Substitutions in a minibinder against a Burkholderiaceae tetratricopeptide repeat protein

The target was a tetratricopeptide repeat protein from Burkholderiaceae, or possibly one domain of it.

Target sequence: MQDDTLELLISIGHYARVHRRFDEAHYLFDRLALLYPQRAFPYLGQGLVELDRANYRGASLLFGRALDVAPDSALARAWLGVCQIFEGHYALGARTLMAVTDGDEPGAISMAAAFLNLPECAPYTRAARAVPAAASISTIERLTNLGGH

Starting binder sequence: MTKEERQAKMRKIRAQLAELQEQIAEAKGDDELRERLPKEQREKIIEGINLLIDDINEFMAEIRAAGLTEESIATLLTLEGIILFLKVIREALQ

A model of the two together, with the target as the first chain:
């Protein structure tokens, strides 16, 4: 399959997901996972569908599968950490999000920093406790400056 | 159906899709399509979507009748994806 066609299908899958066509979006990503079983993007797509359904356990399993095939994926790691937080596993989720370090996917670090600033993560992130509420934007900027873009 | 005929139909469908995307490009956040477009324009776009879906379904039937290959299976998946995209847009316009 040509790269531009593949990018189109990935975009369509996420477009359908955002519009709450969860079964159809998941089916499309299932087909892509059969064609590209060693790539992360099908499992990322499946995981996001399950996350939007509030199936946090199913989502975290799928993001874990994405990491199995792409261990350096900052995005897969960030979404796994987010799912762990949504499952109520704040210590585990915060640890996962603090390990997001890659510069290849700058949105992942921004997302990780945003979720690390949740009150529920505060016991596991000393920076959130040490920074008054008036300074919380600068705390986020310091954390996101690690992936920076 | 020859490989060249299939490829020409794919190029035509992709061009029609790109034209549709341009017609709705300013309506980011797809819940806003119904609010940003006049009713008559929405109905015209929906009619065009219905005709395109019908053309794509006919094309997929021709591909299946010609026998499946790895390349034609990928083409069918692409066309199924385009139909899903068109259905999402159509629902947002209704």
């Amino acid at each position: 399959m040509q790269d531009d066609t593949l990018e189109l299908l990935i975009s369509i899958g996420h477009y359908a997901r955002v519009h709450r066509r969860f079964d159809e979006a998941h089916y499309l990503f299932d087909r892509l996972a059969l064609l590209y079983p060693q790539r992360a993007f099908p499992y990322l797509g499946q995981g996001l569908v399950e996350l939007d359904r509030a199936n946090y356990r199913g989502a975290s399993l799928l993001f874990g599968r994405a990491l199995d095939v792409a261990p350096d994926s900052a995005l897969a790691r960030a979404w796994l950490g987010v799912c762990q937080i949504f499952e109520g596993h704040y210590a585990l989720g915060a640890r996962t999000l603090m390990a997001v370090t890659d510069g290849d996917e700058p949105g992942a670090i921004s997302m990780a920093a945003a979720f690390l600033n949740l009150p529920e993560c505060a016991p596991y992130t000393r920076a959130a406790r040490a920074v008054p509420a008036a300074a919380s934007i600068s705390t986020i900027e310091r954390l996101t400056n690690l992936g920076g873009h | 159906m020859t490989k060249e005929e299939r490829q020409a139909k794919m190029r035509k469908i992709r061009a029609q899709l790109a034209e549709l995307q341009e017609q709705i490009a300013e309506a980011k956040g797809d819940d806003e399509l119904r609010e940003r477009l006049p009713k008559e324009q929405r109905e015209k776009i929906i009619e065009g979507i219905n005709l395109l879906i019908d053309d794509i379904n006919e094309f997929m039937a021709e591909i299946r009748a010609a026998g499946l290959t790895e390349e034609s299976i990928a083409t069918l998946l692409t066309l199924e994806g385009i139909i899903l995209f068109l259905k999402v847009i159509r629902e947002a316009l209704q």

All structures and changes in binding described here were predicted computationally, and none was measured.

The first trial made two substitutions in the binder's third helix, Leu77Gly and Leu84Pro. Leu77 had rested against target Leu9 and Arg31, and Leu84 against target Ile12, Ala16 and Glu24. The pair was strongly disfavored by the calculation, and the starting design remained the parent sequence. The variant could not be placed reliably on the target. Glycine removes a nonpolar side chain and proline disrupts a helix, so either could have been responsible.

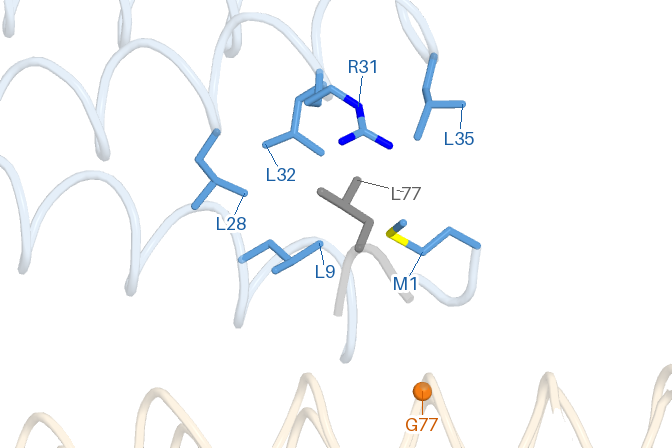
Leu77Gly laid onto the parent's pose, with the old side chain gray, the new one orange, and target residues including Leu9, Leu28 and Arg31 blue. Each close-up shows one of several predicted models, with close polar atoms joined by dashes; the text follows the consensus of the predictions, so the two can differ.

The second trial combined Leu84Ile with Glu91Asp. Binder Leu84 had touched target Ile12, Ala16 and Glu24, while Glu91, two turns along the helix, had formed a salt bridge with target Arg21. Computed binding went up, and both substitutions entered the parent sequence. Ile84 lay against target Glu24 and Leu28, Asp91 kept the salt bridge, and binder Glu80 gained packing and a hydrogen bond with target Tyr27. The reshaped side chain and the shorter acid may have let the helix seat better, though their effects were not separated.

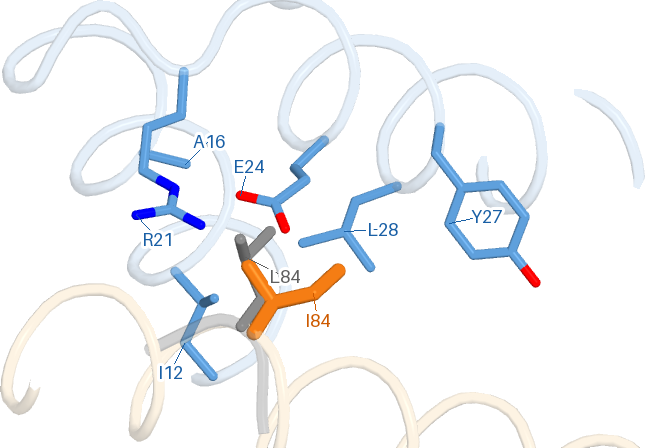
Leu84Ile, shown with target Ile12, Ala16, Glu24, Tyr27 and Leu28.

In the third trial, Asp91Tyr replaced the binder acid that paired with target Arg21. The variant was predicted to bind worse and was dropped. Tyr91 only grazed the arginine, which suggested that a neutral aromatic ring could not make up for the lost charge pair.

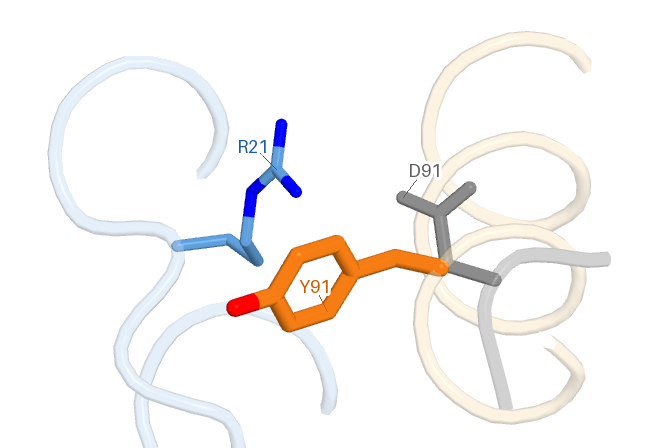
Asp91Tyr beside target Arg21.

The fourth trial paired Leu77Gly with Phe85Tyr, both in the third helix. Leu77 had contacted target Leu9 and Arg31, and Phe85 had lain against target Ile12 and Tyr15. The predicted effect was strongly negative, so the parent sequence stood. No dependable binding arrangement emerged. Having Leu77Gly in common with the first trial made the missing leucine a likely cause, although this trial alone could not clear Tyr85.

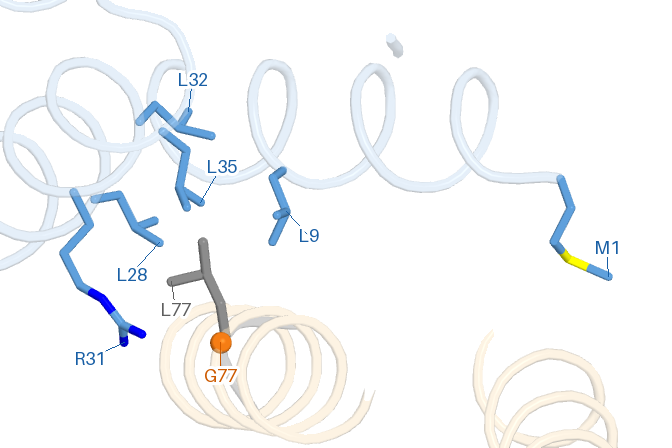
Leu77Gly among target residues including Leu9, Arg31 and Leu35.

The fifth trial introduced Asp30Lys in a binder loop, together with Leu77Tyr. Asp30 had touched and hydrogen-bonded to target Tyr15, and Leu77 had sat against target Leu9 and Arg31. Computed binding fell sharply, and neither substitution was kept. The complex was too uncertain to supply contacts. Tyrosine may have been too bulky for the leucine's place, but the charge reversal in the loop could also have contributed.

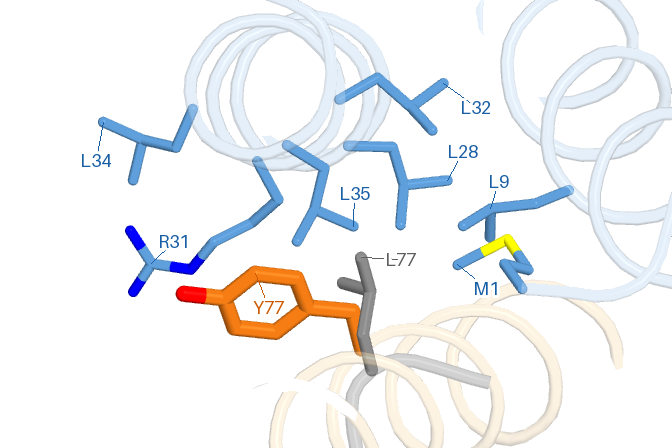
Leu77Tyr with target residues including Leu9, Leu28, Arg31 and Leu35.

The sixth trial tested Glu80Leu alone, at a third-helix position that leaned on target Tyr27 and formed a hydrogen bond with it. This substitution was expected to hurt binding badly, and Glu80 stayed. The prediction no longer settled on a credible complex. Leucine's side chain cannot accept a hydrogen bond or offset the charge of target Arg31, with which Glu80 had paired in the starting design, so the loss of the carboxylate was the probable cause.

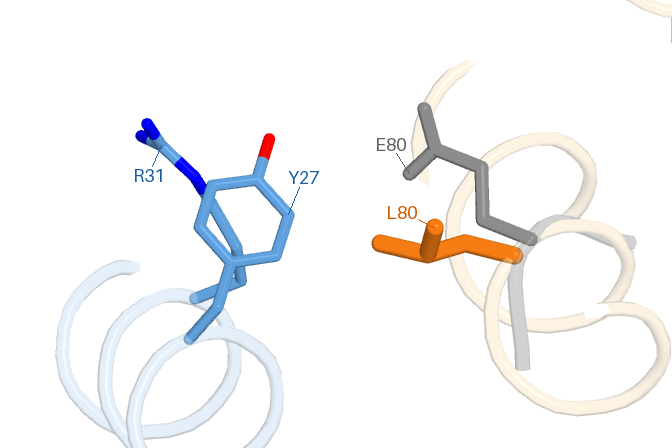
Glu80Leu next to target Tyr27 and Arg31.

The seventh trial made Phe85Tyr by itself, adding a hydroxyl to the binder ring that met target Ile12 and Tyr15. The calculation favored it, and it joined the parent sequence. Tyr85 touched the same two residues and showed no new hydrogen bond, so the contacts did not explain the gain. The result did point to Leu77Gly as the damaging half of the fourth trial.

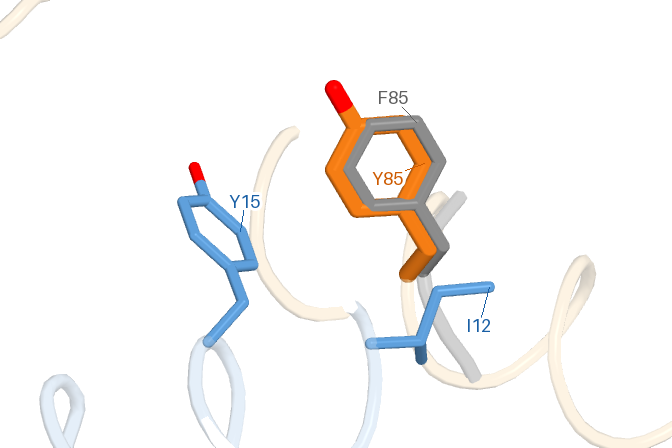
Phe85Tyr with target Ile12 and Tyr15.

The eighth trial, Ile73Ser, changed a third-helix residue that had no consistent contact with the target. The variant was predicted to bind better and became the parent sequence. Ser73 also stayed clear of the target, but binder Ile84 picked up a contact with target Ile12. The benefit was presumably indirect, perhaps a small adjustment in how the helix sat.

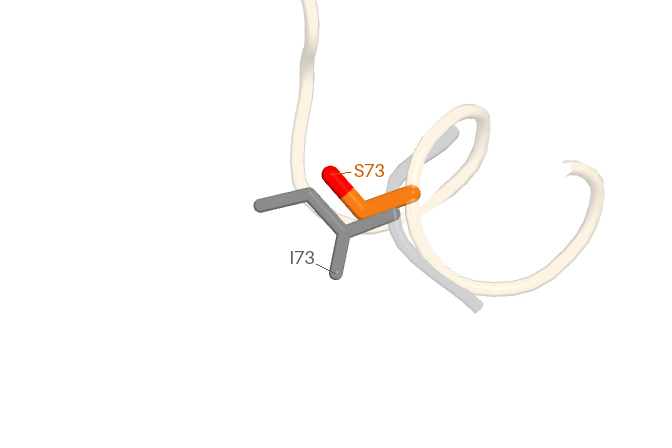
Ile73Ser, with no target residue near enough to be drawn.

The ninth trial made Leu77Glu and Gly81Arg on successive turns of the third helix. Leu77 had lain against target Leu9 and Arg31, while Gly81 had just brushed target Leu9, Ile12 and Leu28. Computed binding went down steeply, and the pair was discarded. There was no trustworthy pose to inspect. Both substitutions directed charge at a largely nonpolar surface, and arginine probably needed more room than the glycine site offered, but their shares of the loss were unknown.

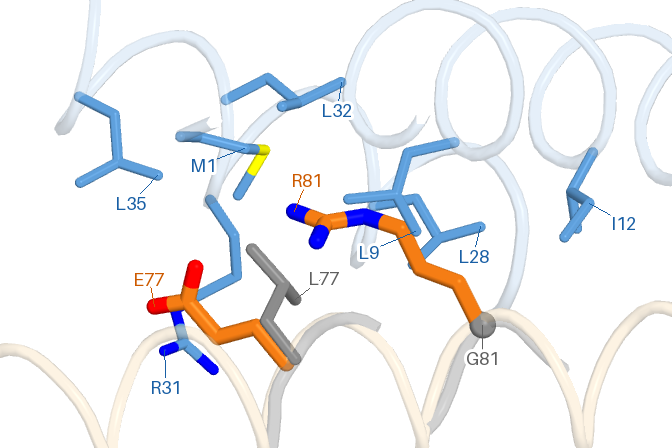
Leu77Glu and Gly81Arg laid onto the parent's pose, with target residues including Leu9, Ile12, Leu28 and Arg31.

The tenth trial brought together Ala74Gln and Val88Ile in the same helix. Ala74 had made glancing contact with target Met1, and Val88 had nestled against target Tyr15, His19 and Arg21. The predicted effect was positive, and both were carried forward. Gln74 lay against target Met1 and hydrogen-bonded to its backbone, while Ile88 kept the valine's partners and added target Ala16. Elsewhere, binder Ile82 gained a contact with target Leu8, and Ile84 lost its contact with target Ile12. Both larger side chains plausibly helped by reaching further, though neither was tested alone.

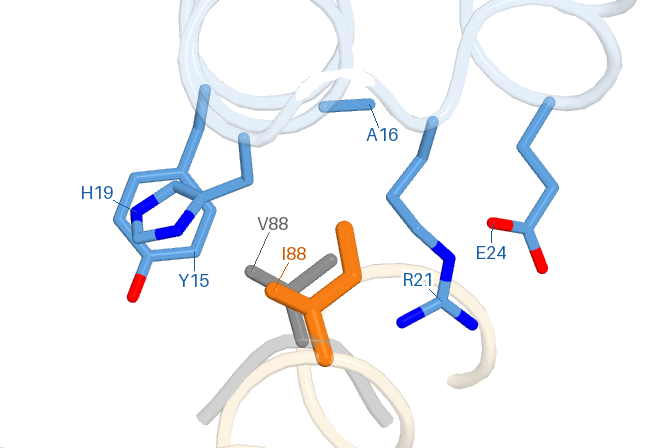
Val88Ile with target Tyr15, Ala16, His19, Arg21 and Glu24.

The eleventh trial combined Lys28Ala with Gly81Ala. Lys28, in a binder loop, had no lasting contact with the target, and Gly81 had lightly touched target Leu9, Ile12 and Leu28. Computed binding was essentially unchanged, and the parent sequence was retained. Ala81 fitted against target Ile12 and Leu28, but binder Gln74 lost its hydrogen bond to target Met1. The gain and the loss may have cancelled.

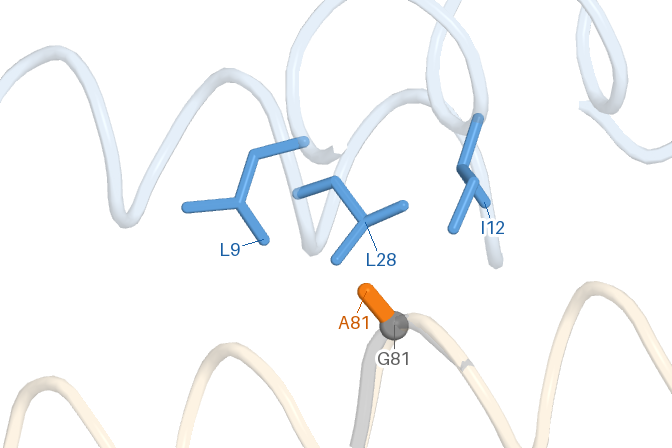
Gly81Ala with target Leu9, Ile12 and Leu28.

The twelfth trial, Lys28Ala with Asp31Ala, removed two charges from the binder loop at positions that had not steadily engaged the target. The predicted effect was about neutral, and neither was adopted. The alanines made no regular target contact either, which probably explained the indifference. Binder Gln74 gained a contact with target Leu35 without evident benefit.

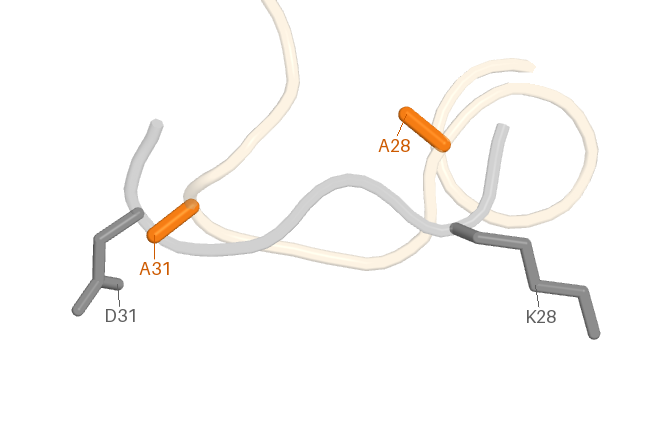
Lys28Ala and Asp31Ala, with no target residue within drawing distance.

The thirteenth trial made Ile84Ser and Asp91Asn. Binder Ile84 had rested on target Glu24 and Leu28, and Asp91 had held the salt bridge to target Arg21. This variant was predicted to bind much worse and was set aside. Ser84 kept only a faint contact with target Glu24, and Asn91 had no stable partner, although binder Gln74 again reached target Leu35. Lost nonpolar packing and the lost charge pair probably both mattered, the latter in keeping with the third trial.

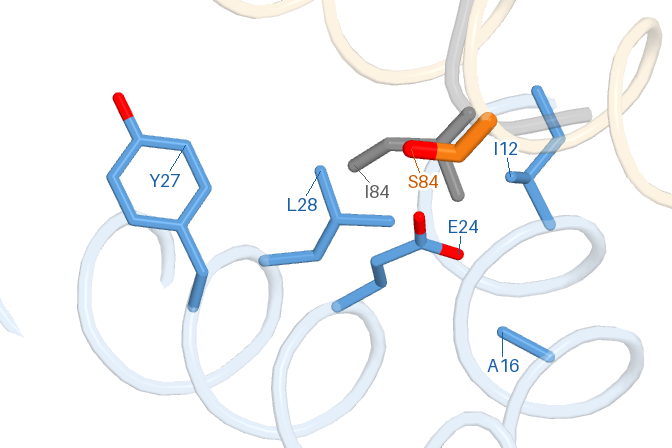
Ile84Ser with target Ile12, Ala16, Glu24, Tyr27 and Leu28.

In the fourteenth trial, Lys87Glu reversed the charge of a third-helix residue that had skimmed target Arg21. The calculation showed no real preference, so Lys87 remained. Glu87 formed no persistent contact with the target. Simply placing another acid near the arginine, which binder Asp91 already engaged, appeared to add nothing.

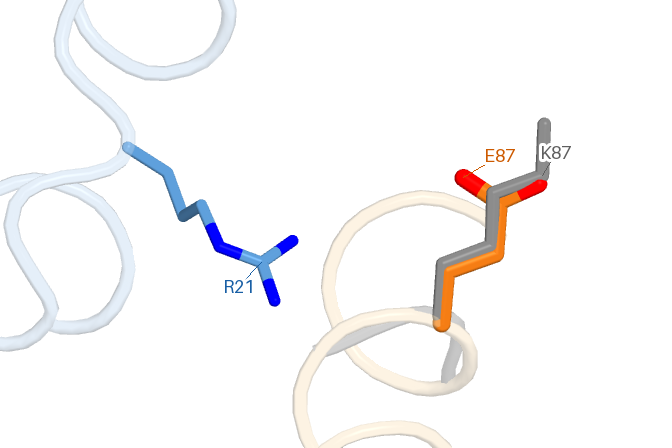
Lys87Glu near target Arg21.

The fifteenth trial tested Gly81Ala alone, at the binder position in marginal contact with target Leu9, Ile12 and Leu28. Computed binding stayed about level, and glycine was kept. As in the eleventh trial, the added methyl group met target Ile12 and Leu28 while the hydrogen bond from binder Gln74 to target Met1 disappeared. That exchange could therefore be traced to Ala81, which may have nudged the helix slightly.

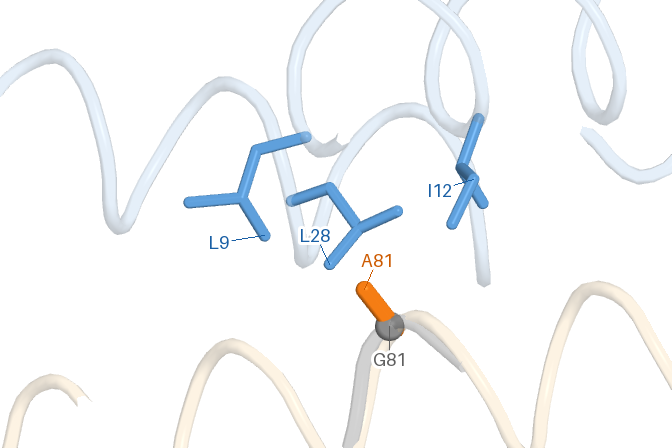
Gly81Ala, shown beside target Leu9, Ile12 and Leu28.

The best design overall was the parent sequence established in the tenth trial, carrying Ile73Ser, Ala74Gln, Leu84Ile, Phe85Tyr, Val88Ile and Glu91Asp. It was predicted to bind far better than the starting design, and its interface was modelled with confidence.

Final binder sequence: MTKEERQAKMRKIRAQLAELQEQIAEAKGDDELRERLPKEQREKIIEGINLLIDDINEFMAEIRAAGLTEESSQTLLTLEGIIIYLKIIRDALQ

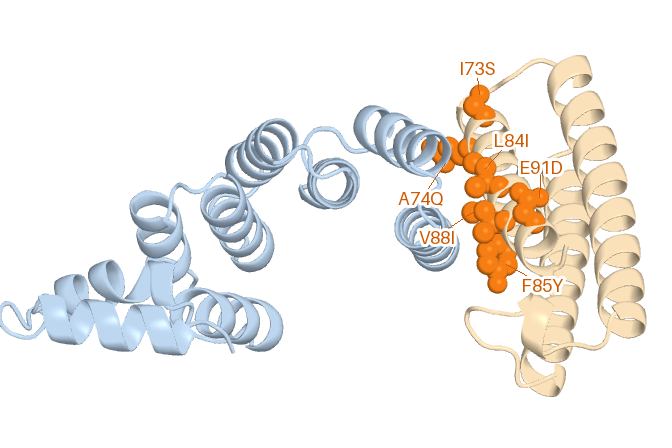
The whole final complex, with the target pale blue, the binder pale orange, and side chains that differ from the start shown as orange spheres.

For this target, the predictions favored an interface carried by the binder's third helix, with a nonpolar core. Leu77 met target Leu9 and Arg31, Ile84 met target Glu24 and Leu28, Tyr85 met target Ile12 and Tyr15, and Ile88 met target Tyr15, Ala16, His19 and Arg21. Tyrosine was preferred to phenylalanine at position 85 in a direct comparison, whereas the isoleucines at 84 and 88 were favored only as members of pairs. Around this core, binder Arg14 and Ile82 touched target Leu8, Thr78 touched target Thr5, and Ile89 touched target Tyr15, but none of those positions was varied.

The predictions also favored two acids on the binder, each supported by a single substitution that lowered computed binding. Glu80 served target Tyr27 and Arg31, and Asp91 paired with target Arg21. Toward the other end of the helix, a glutamine at 74 that reached the backbone of target Met1 belonged to a favored pair, and serine was preferred to isoleucine at 73 despite making no steady contact.

The changes to avoid, on these predictions, were removing either acid and replacing Leu77 with glycine, tyrosine or glutamate, although position 77 was never changed alone. Proline or serine at 84 and arginine at 81 likewise appeared only in strongly disfavored pairs. Position 81 accepted glycine or alanine about equally and seemed best kept small, while the charges at binder positions 28, 31 and 87 made little difference to computed binding.